Side-chain preferences of a minibinder against a Rhodobacterales response regulator

The target is a two-component response regulator from Rhodobacterales, or possibly one domain of it: MARILIADDDPSYHQAFYAAVEVLGHEAVGVASSDKVVPALKEQRFDILFLDVLMPGGGAISTIHAVRAVDADLPIVIITGNAAVFDSPIVSEGLRMAQARVPKTAGLDDLRRVIDDLLA

The starting design is a minibinder of 67 residues: SSMKEIHLEMARIFLDEIVAGGIPADFALELIKKIIDFLEKNYPDNPEAKDIIKKLKEAEKKIKAAQ

Modelled complex:
């Protein structure tokens, strides 16, 4: 069982994400903005961070760096509702410190694989 | 969305994040250089790409002056 932090501004996606990771035998906590990520990490231990790269207000790059300042080893997965974003060389360079990339449309099998690989 | 639209959108998002100032200076300078090189190579005549490049060069100057 892992404890997973999801940073995404969409409450409906939070509920879908909670349900998916609970089926996989894990639990999740959500924050609605990038500036709440580090405070949440300081209040509880988490095993994985899922971070929406297209959240309003931005901050994905600065959030990854801020997380590394408080946890050198926490796996970071970037997520997006537009999977074509992952094909951009600009995205690859800007987010190169993240450990995995998962579209929001990913099914349970893909999500299980990514989580299992990161916990191994 | 076309790959051009995605490239320009992501370049704008990262420009805004660089300007906001939460990124380590060495990482920001490297990223600026790579975005400019990509946009100049792929979209040399695109007005939005030119605007992004101008703003990235302004951000680069400010970061270097602050070091």
């Amino acid at each position: 069982m892992a404890r997973i932090l999801i940073a995404d501004d969409d409450p409906s996606y939070h509920q879908a994400f909670y349900a998916a990771v609970e089926v996989l035998g894990h639990e999740a906590v959500g924050v609605a903005s990038s500036d709440k990520v580090v405070p949440a990490l300081k209040e509880q231990r988490f095993d994985i961070l899922f971070l929406d790269v297209l959240m309003p207000g931005g901050g994905a790059i600065s959030t990854i760096h801020a997380v590394r300042a408080v946890d050198a080893d926490l796996p970071i997965v970037i997520i997006t509702g537009n999977a074509a974003v992952f094909d951009s060389p600009i995205v690859s360079e800007g987010l190169r410190m993240a450990q995995a990339r998962v579209p929001k449309t990913a099914g349970l099998d893909d999500l299980r694989r990514v989580i299992d690989d990161l916990l191994a | 969305s076309s790959m051009k639209e995605i490239h320009l959108e992501m370049a704008r998002i990262f420009l805004d994040e660089i300007v906001a100032g939460g990124i380590p200076a060495d990482f920001a300078l490297e990223l600026i250089k790579k975005i400019i090189d990509f946009l100049e190579k792929n979209y040399p005549d695109n007005p939005e790409a030119k605007d992004i490049i101008k703003k990235l060069k302004e951000a680069e100057k400010k970061i270097k002056a602050a070091q």

The site spans target residues 53 to 65, where a glycine-rich loop leads into a helix beginning at Ala60, and 82 to 97, where the nonpolar Val85, Ile90, Val91 and Leu95 lie among polar and charged neighbours. The binder covers it with two helices and their connecting loop, using its own residues 3 to 38. All structures and shifts in binding described here come from computation, not experiment. Each variant is made from the running best, initially the starting design, and compared with it.

With lysine in place of Glu17 and aspartate in place of Phe27, the modelled interaction gets much weaker. Glu17, on the binder's first helix, hydrogen-bonds to the backbone of target Ala60, Ile61 and Ser62, while Phe27, on the second, rests against target Ile61, His65, Arg96 and Met97. The variant cannot be placed reliably on the target, so its contacts are unknown. The charge reversal, the lost ring or both could be responsible.

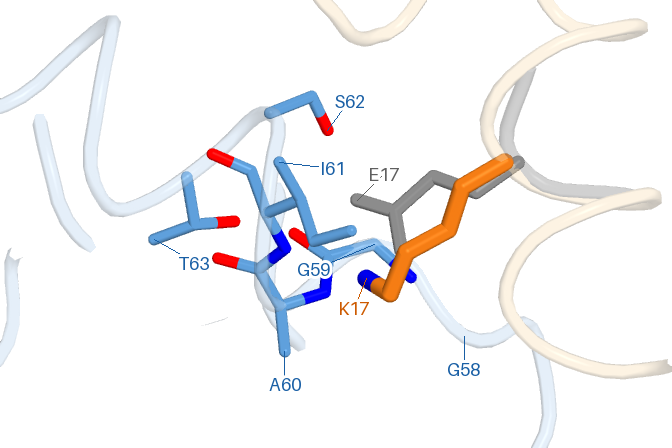
Lysine in place of Glu17, overlaid on the earlier pose near target Gly58 to Thr63, with the old side chain gray, the new one orange and target residues blue. Dashes in these pictures mark polar contacts in a single prediction; the text counts only contacts that most of the models share.

Valine in place of Ile23 outperforms the starting design in silico and becomes the running best. Both side chains reach from the binder's loop to target Ile61, so the contacts do not explain the advantage of the smaller one.

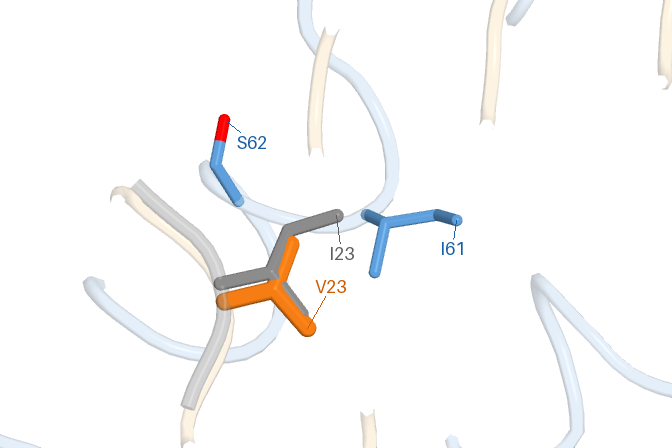
Valine in place of Ile23, beside target Ile61 and Ser62.

Aspartate in place of His7 is expected to enhance affinity greatly, and is carried forward. On the first helix, histidine merely leans on target Ser88, whereas aspartate hydrogen-bonds to it. A carboxylate is a good acceptor for serine, which plausibly accounts for the gain.

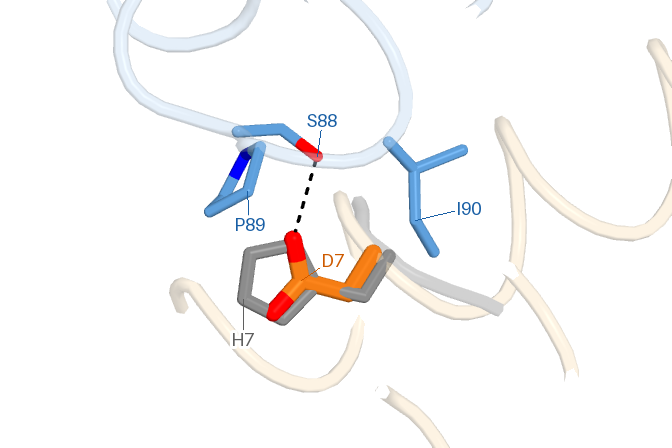
Aspartate in place of His7, beside target Ser88, Pro89 and Ile90.

Tryptophan in place of Phe14 weakens the modelled interaction. Phenylalanine projects from the first helix into a hydrophobic patch formed by target Ile61, Ile90, Val91, Gly94 and Leu95. Tryptophan keeps these partners, reaches target Val53 and hydrogen-bonds to the backbone of Ile90, which binder Ala11 now also contacts. These additions leave the result unexplained, although the larger ring may fit less comfortably.

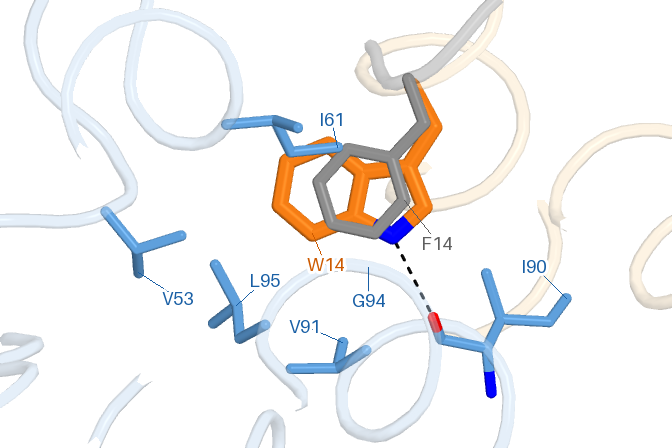
Tryptophan in place of Phe14, among target Val53, Ile61, Ile90, Val91, Gly94 and Leu95.

Leucine in place of Phe14 underperforms by a wide margin in silico. It retains target Ile61 and Ile90 but loses Val91, Gly94 and Leu95, suggesting that hydrophobicity is insufficient without the reach to span the patch.

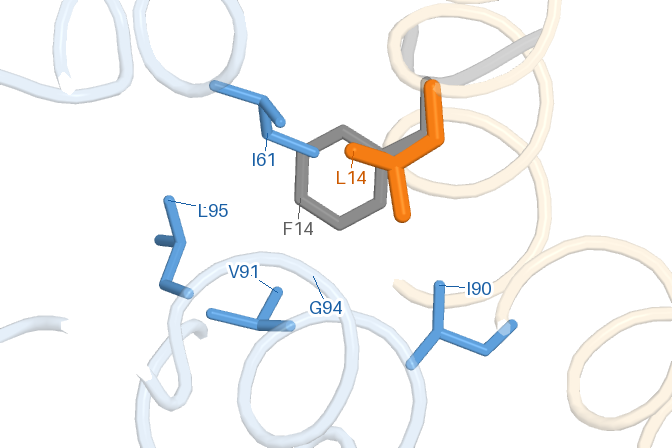
Leucine in place of Phe14, with target Ile61, Ile90, Val91, Gly94 and Leu95.

Lysine in place of Leu31, on the second helix, is expected to reduce affinity sharply. Leucine lies against target Glu93 and Gly94. Lysine forms a salt bridge with Glu93, but leaves Gly94 and brings its positive charge near target Arg96. Despite new contacts at binder Met10 and Glu17, binder Phe14 loses target Ile90, Val91 and Gly94. Repulsion and disturbed packing probably outweigh the salt bridge.

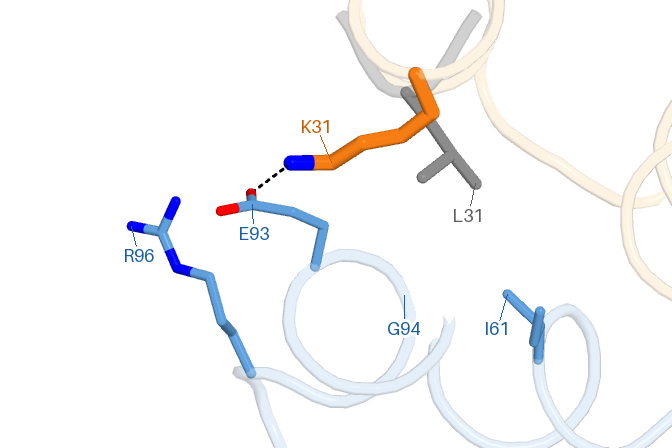
Lysine in place of Leu31, near target Glu93, Gly94 and Arg96.

A variant with glutamate in place of Asp7 and leucine in place of Ala11 underperforms in silico. Glutamate keeps the hydrogen bond to target Ser88 and also packs against it, while leucine settles on target Ile90, which alanine only grazes. Elsewhere on the first helix, however, Met3, Ile6 and Phe14 lose target Asp87, Ala84 and Ile90, respectively. The added bulk may displace the helix, but neither substitution can be singled out.

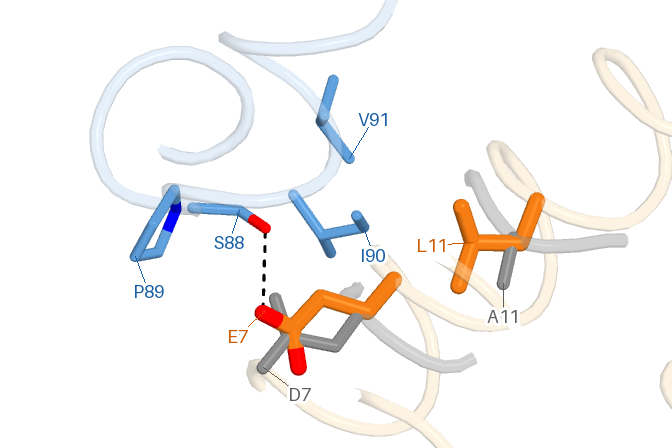
Glutamate in place of Asp7 and leucine in place of Ala11, beside target Ser88 to Val91.

With tyrosine in place of Met3, the modelled interaction becomes far weaker. Methionine, near the start of the first helix, lies along target Asp87 and Ser88. Tyrosine exchanges both for target Ala84, perhaps because a rigid ring follows this surface less well than a flexible chain.

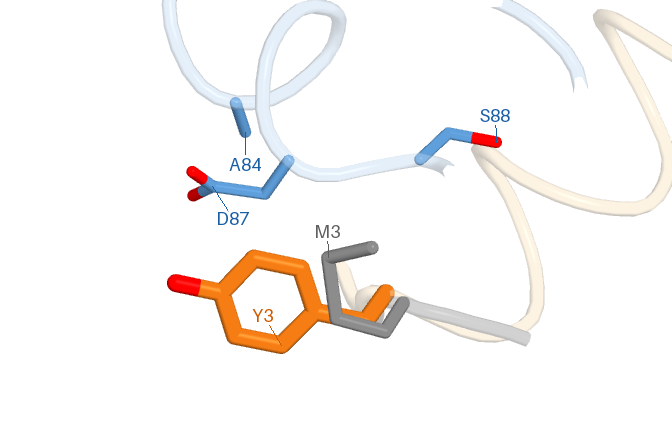
Tyrosine in place of Met3, near target Ala84, Asp87 and Ser88.

Asparagine in place of Glu30 leaves predicted affinity essentially unchanged, and the running best keeps glutamate. The salt bridge from the second helix to target Arg96 becomes a hydrogen bond, so a neutral polar partner appears to suffice here.

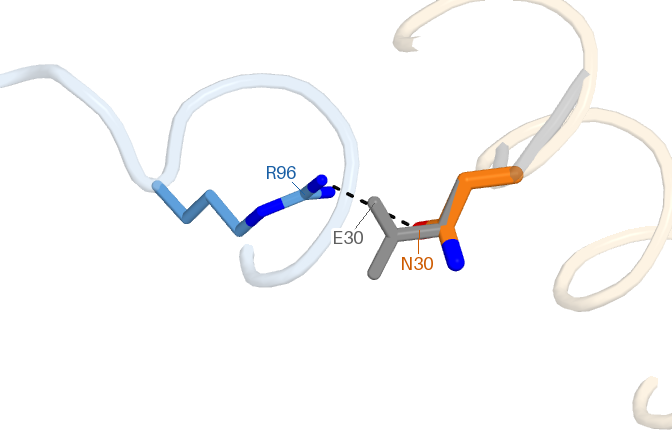
Asparagine in place of Glu30, beside target Arg96.

Methionine in place of Phe14 is expected to reduce affinity substantially. It touches target Ile61, Ile90 and Gly94 but misses Val91 and Leu95, and new contacts at binder Met10, Glu17 and Phe27 do not compensate. Taken with leucine and tryptophan, this suggests that the patch suits the particular size and shape of a phenyl ring.

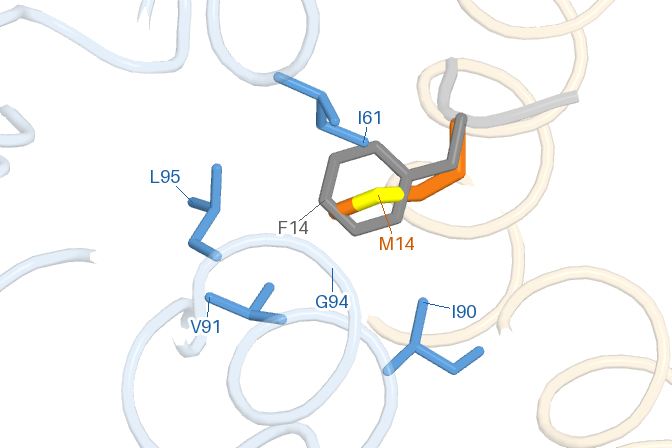
Methionine in place of Phe14, with target Ile61, Ile90, Val91, Gly94 and Leu95.

Asparagine in place of Glu17 performs about as well as the running best in silico and is not adopted. It preserves the hydrogen bonds to the backbone of target Ala60, Ile61 and Ser62, gives up packing against Ile61, and adds a bond to the Ser62 side chain. Binder Val23 also reaches Ser62. Backbone amides at the start of a helix lack partners within it, and a neutral acceptor seems able to cap them much as a carboxylate does.

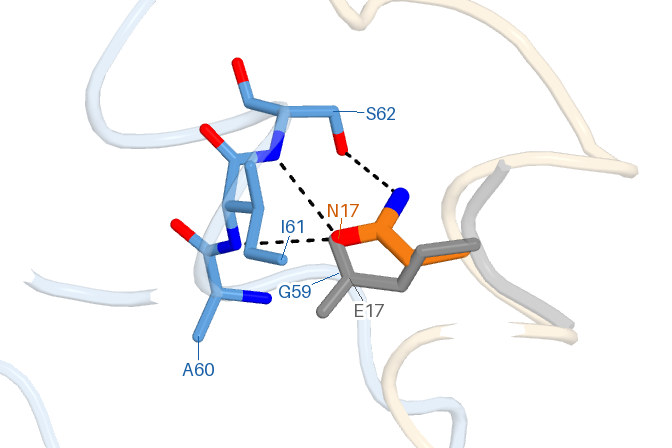
Asparagine in place of Glu17, beside target Gly59 to Ser62.

With phenylalanine in place of Met10 and aspartate in place of Glu17, the modelled interaction gets stronger, and both enter the running best. On the first helix, Phe10 keeps methionine's contacts with target Leu54 and Val91 and adds Val53 and Val85. Asp17 maintains the helix cap and gains a hydrogen bond to target Ser62, which binder Val23 now touches too. Fuller hydrophobic packing and a more compact cap could each help, but their contributions cannot be separated.

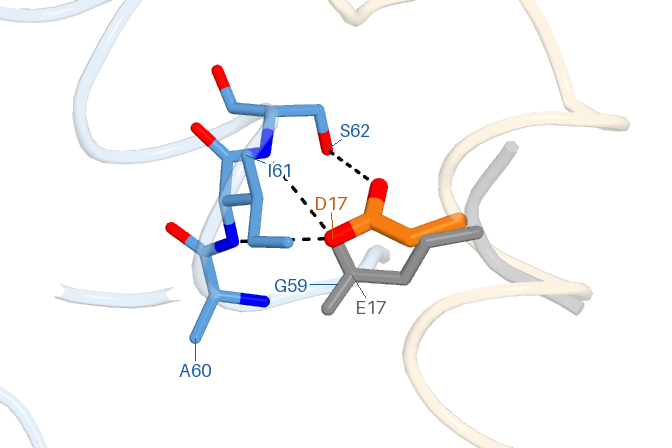
Aspartate in place of Glu17, beside target Gly59 to Ser62.

Arginine in place of Asp17 underperforms severely in silico. It lies against target Gly58 and Ile61 without any of aspartate's hydrogen bonds, and binder Val23 loses target Ser62. A positively charged donor is presumably a poor match for the exposed amides and partial positive charge at the start of a helix.

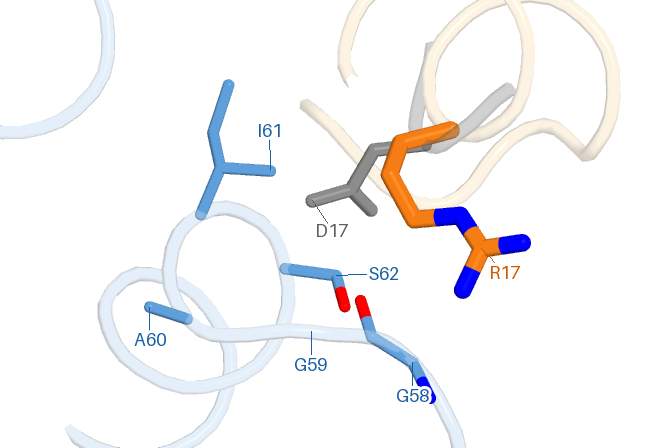
Arginine in place of Asp17, beside target Gly58 to Ser62.

Isoleucine in place of Asp17, together with glutamine in place of Pro24, is expected to reduce affinity greatly. Isoleucine contacts target Gly58 and Ile61, but its side chain cannot hydrogen-bond. In the loop, glutamine only brushes target His65, against which proline rests. Neighbouring contacts also shift, with binder Phe14 losing target Leu95. The missing cap is a likely cause, as with arginine, though losing the rigid proline may contribute.

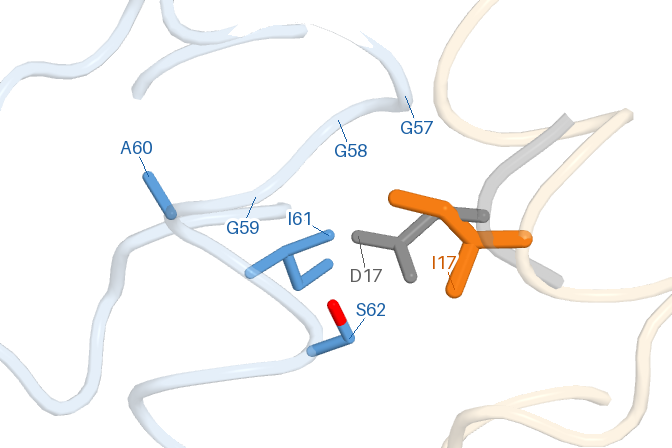
Isoleucine in place of Asp17, beside target Gly57 to Ser62.

Methionine in place of Ile6 makes the modelled interaction much weaker. From the first helix, isoleucine covers target Ala84 and Val85, whereas methionine retains only Val85. A compact, branched side chain may fit this surface better.

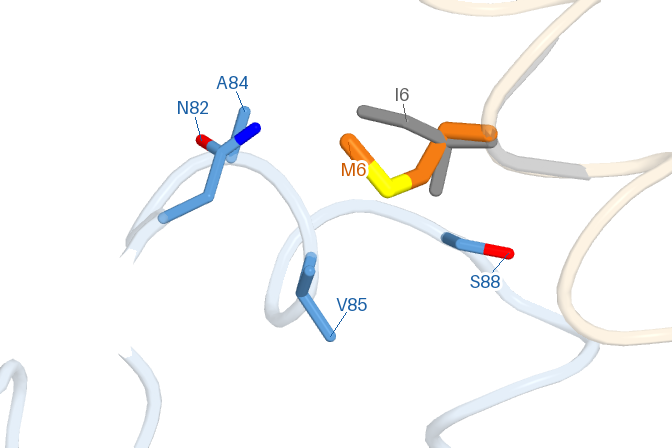
Methionine in place of Ile6, near target Asn82, Ala84, Val85 and Ser88.

Tyrosine in place of Met3, now in the design carrying Phe10 and Asp17, underperforms in silico. This time it packs against target Asp87 and hydrogen-bonds to it, but still lacks methionine's contact with target Ser88. That loss, common to both tyrosine variants, may matter more than the new bond.

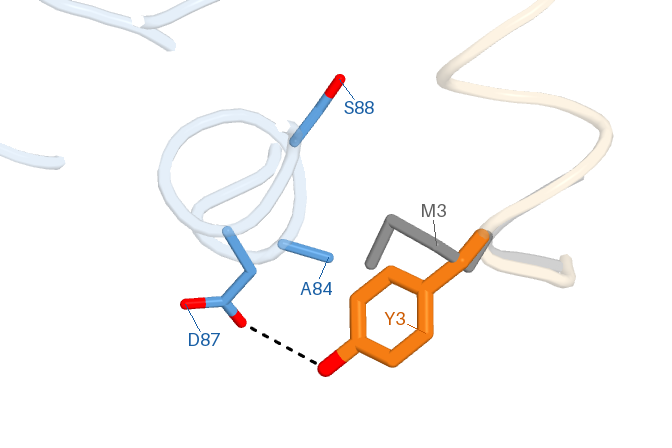
Tyrosine in place of Met3, with target Ala84, Asp87 and Ser88.

The best design overall carries Asp7, Phe10, Asp17 and Val23. It far outperforms the starting design in silico, and its interface is predicted with confidence. Its sequence is: SSMKEIDLEFARIFLDDIVAGGVPADFALELIKKIIDFLEKNYPDNPEAKDIIKKLKEAEKKIKAAQ

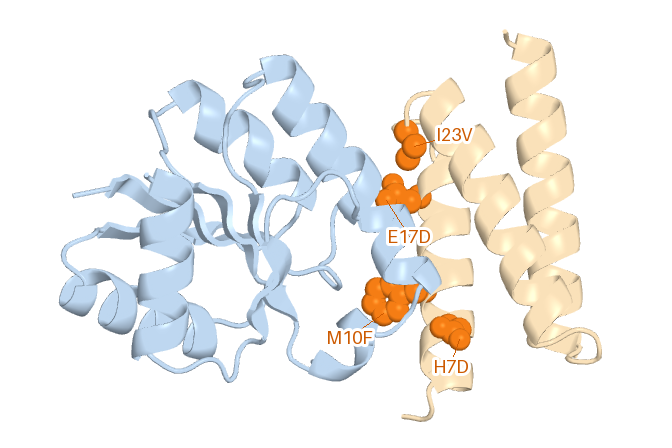
The final complex, with the target pale blue, the binder pale orange and the side chains that differ from the start as orange spheres.

The predictions favor a binder with a closely fitted hydrophobic centre flanked by hydrogen-bond acceptors. Binder position 14 prefers phenylalanine, spanning target Ile61 and the surface from Ile90 to Leu95, over leucine, methionine or tryptophan. Position 17 calls for an acceptor to cap the target helix at Ala60 to Ser62: glutamate and asparagine serve about equally, and aspartate is favored in combination with phenylalanine at position 10. Aspartate suits position 7, facing target Ser88.

Around these, the predictions favor binder Met3, the branched Ile6, the small Val23 and the nonpolar Leu31, while position 30 accepts glutamate or asparagine opposite target Arg96. They argue against tyrosine at position 3, positive charge at 17 or 31, and probably a nonpolar residue at 17. An added hydrogen bond or salt bridge is no assurance of higher predicted affinity, particularly when existing packing is lost.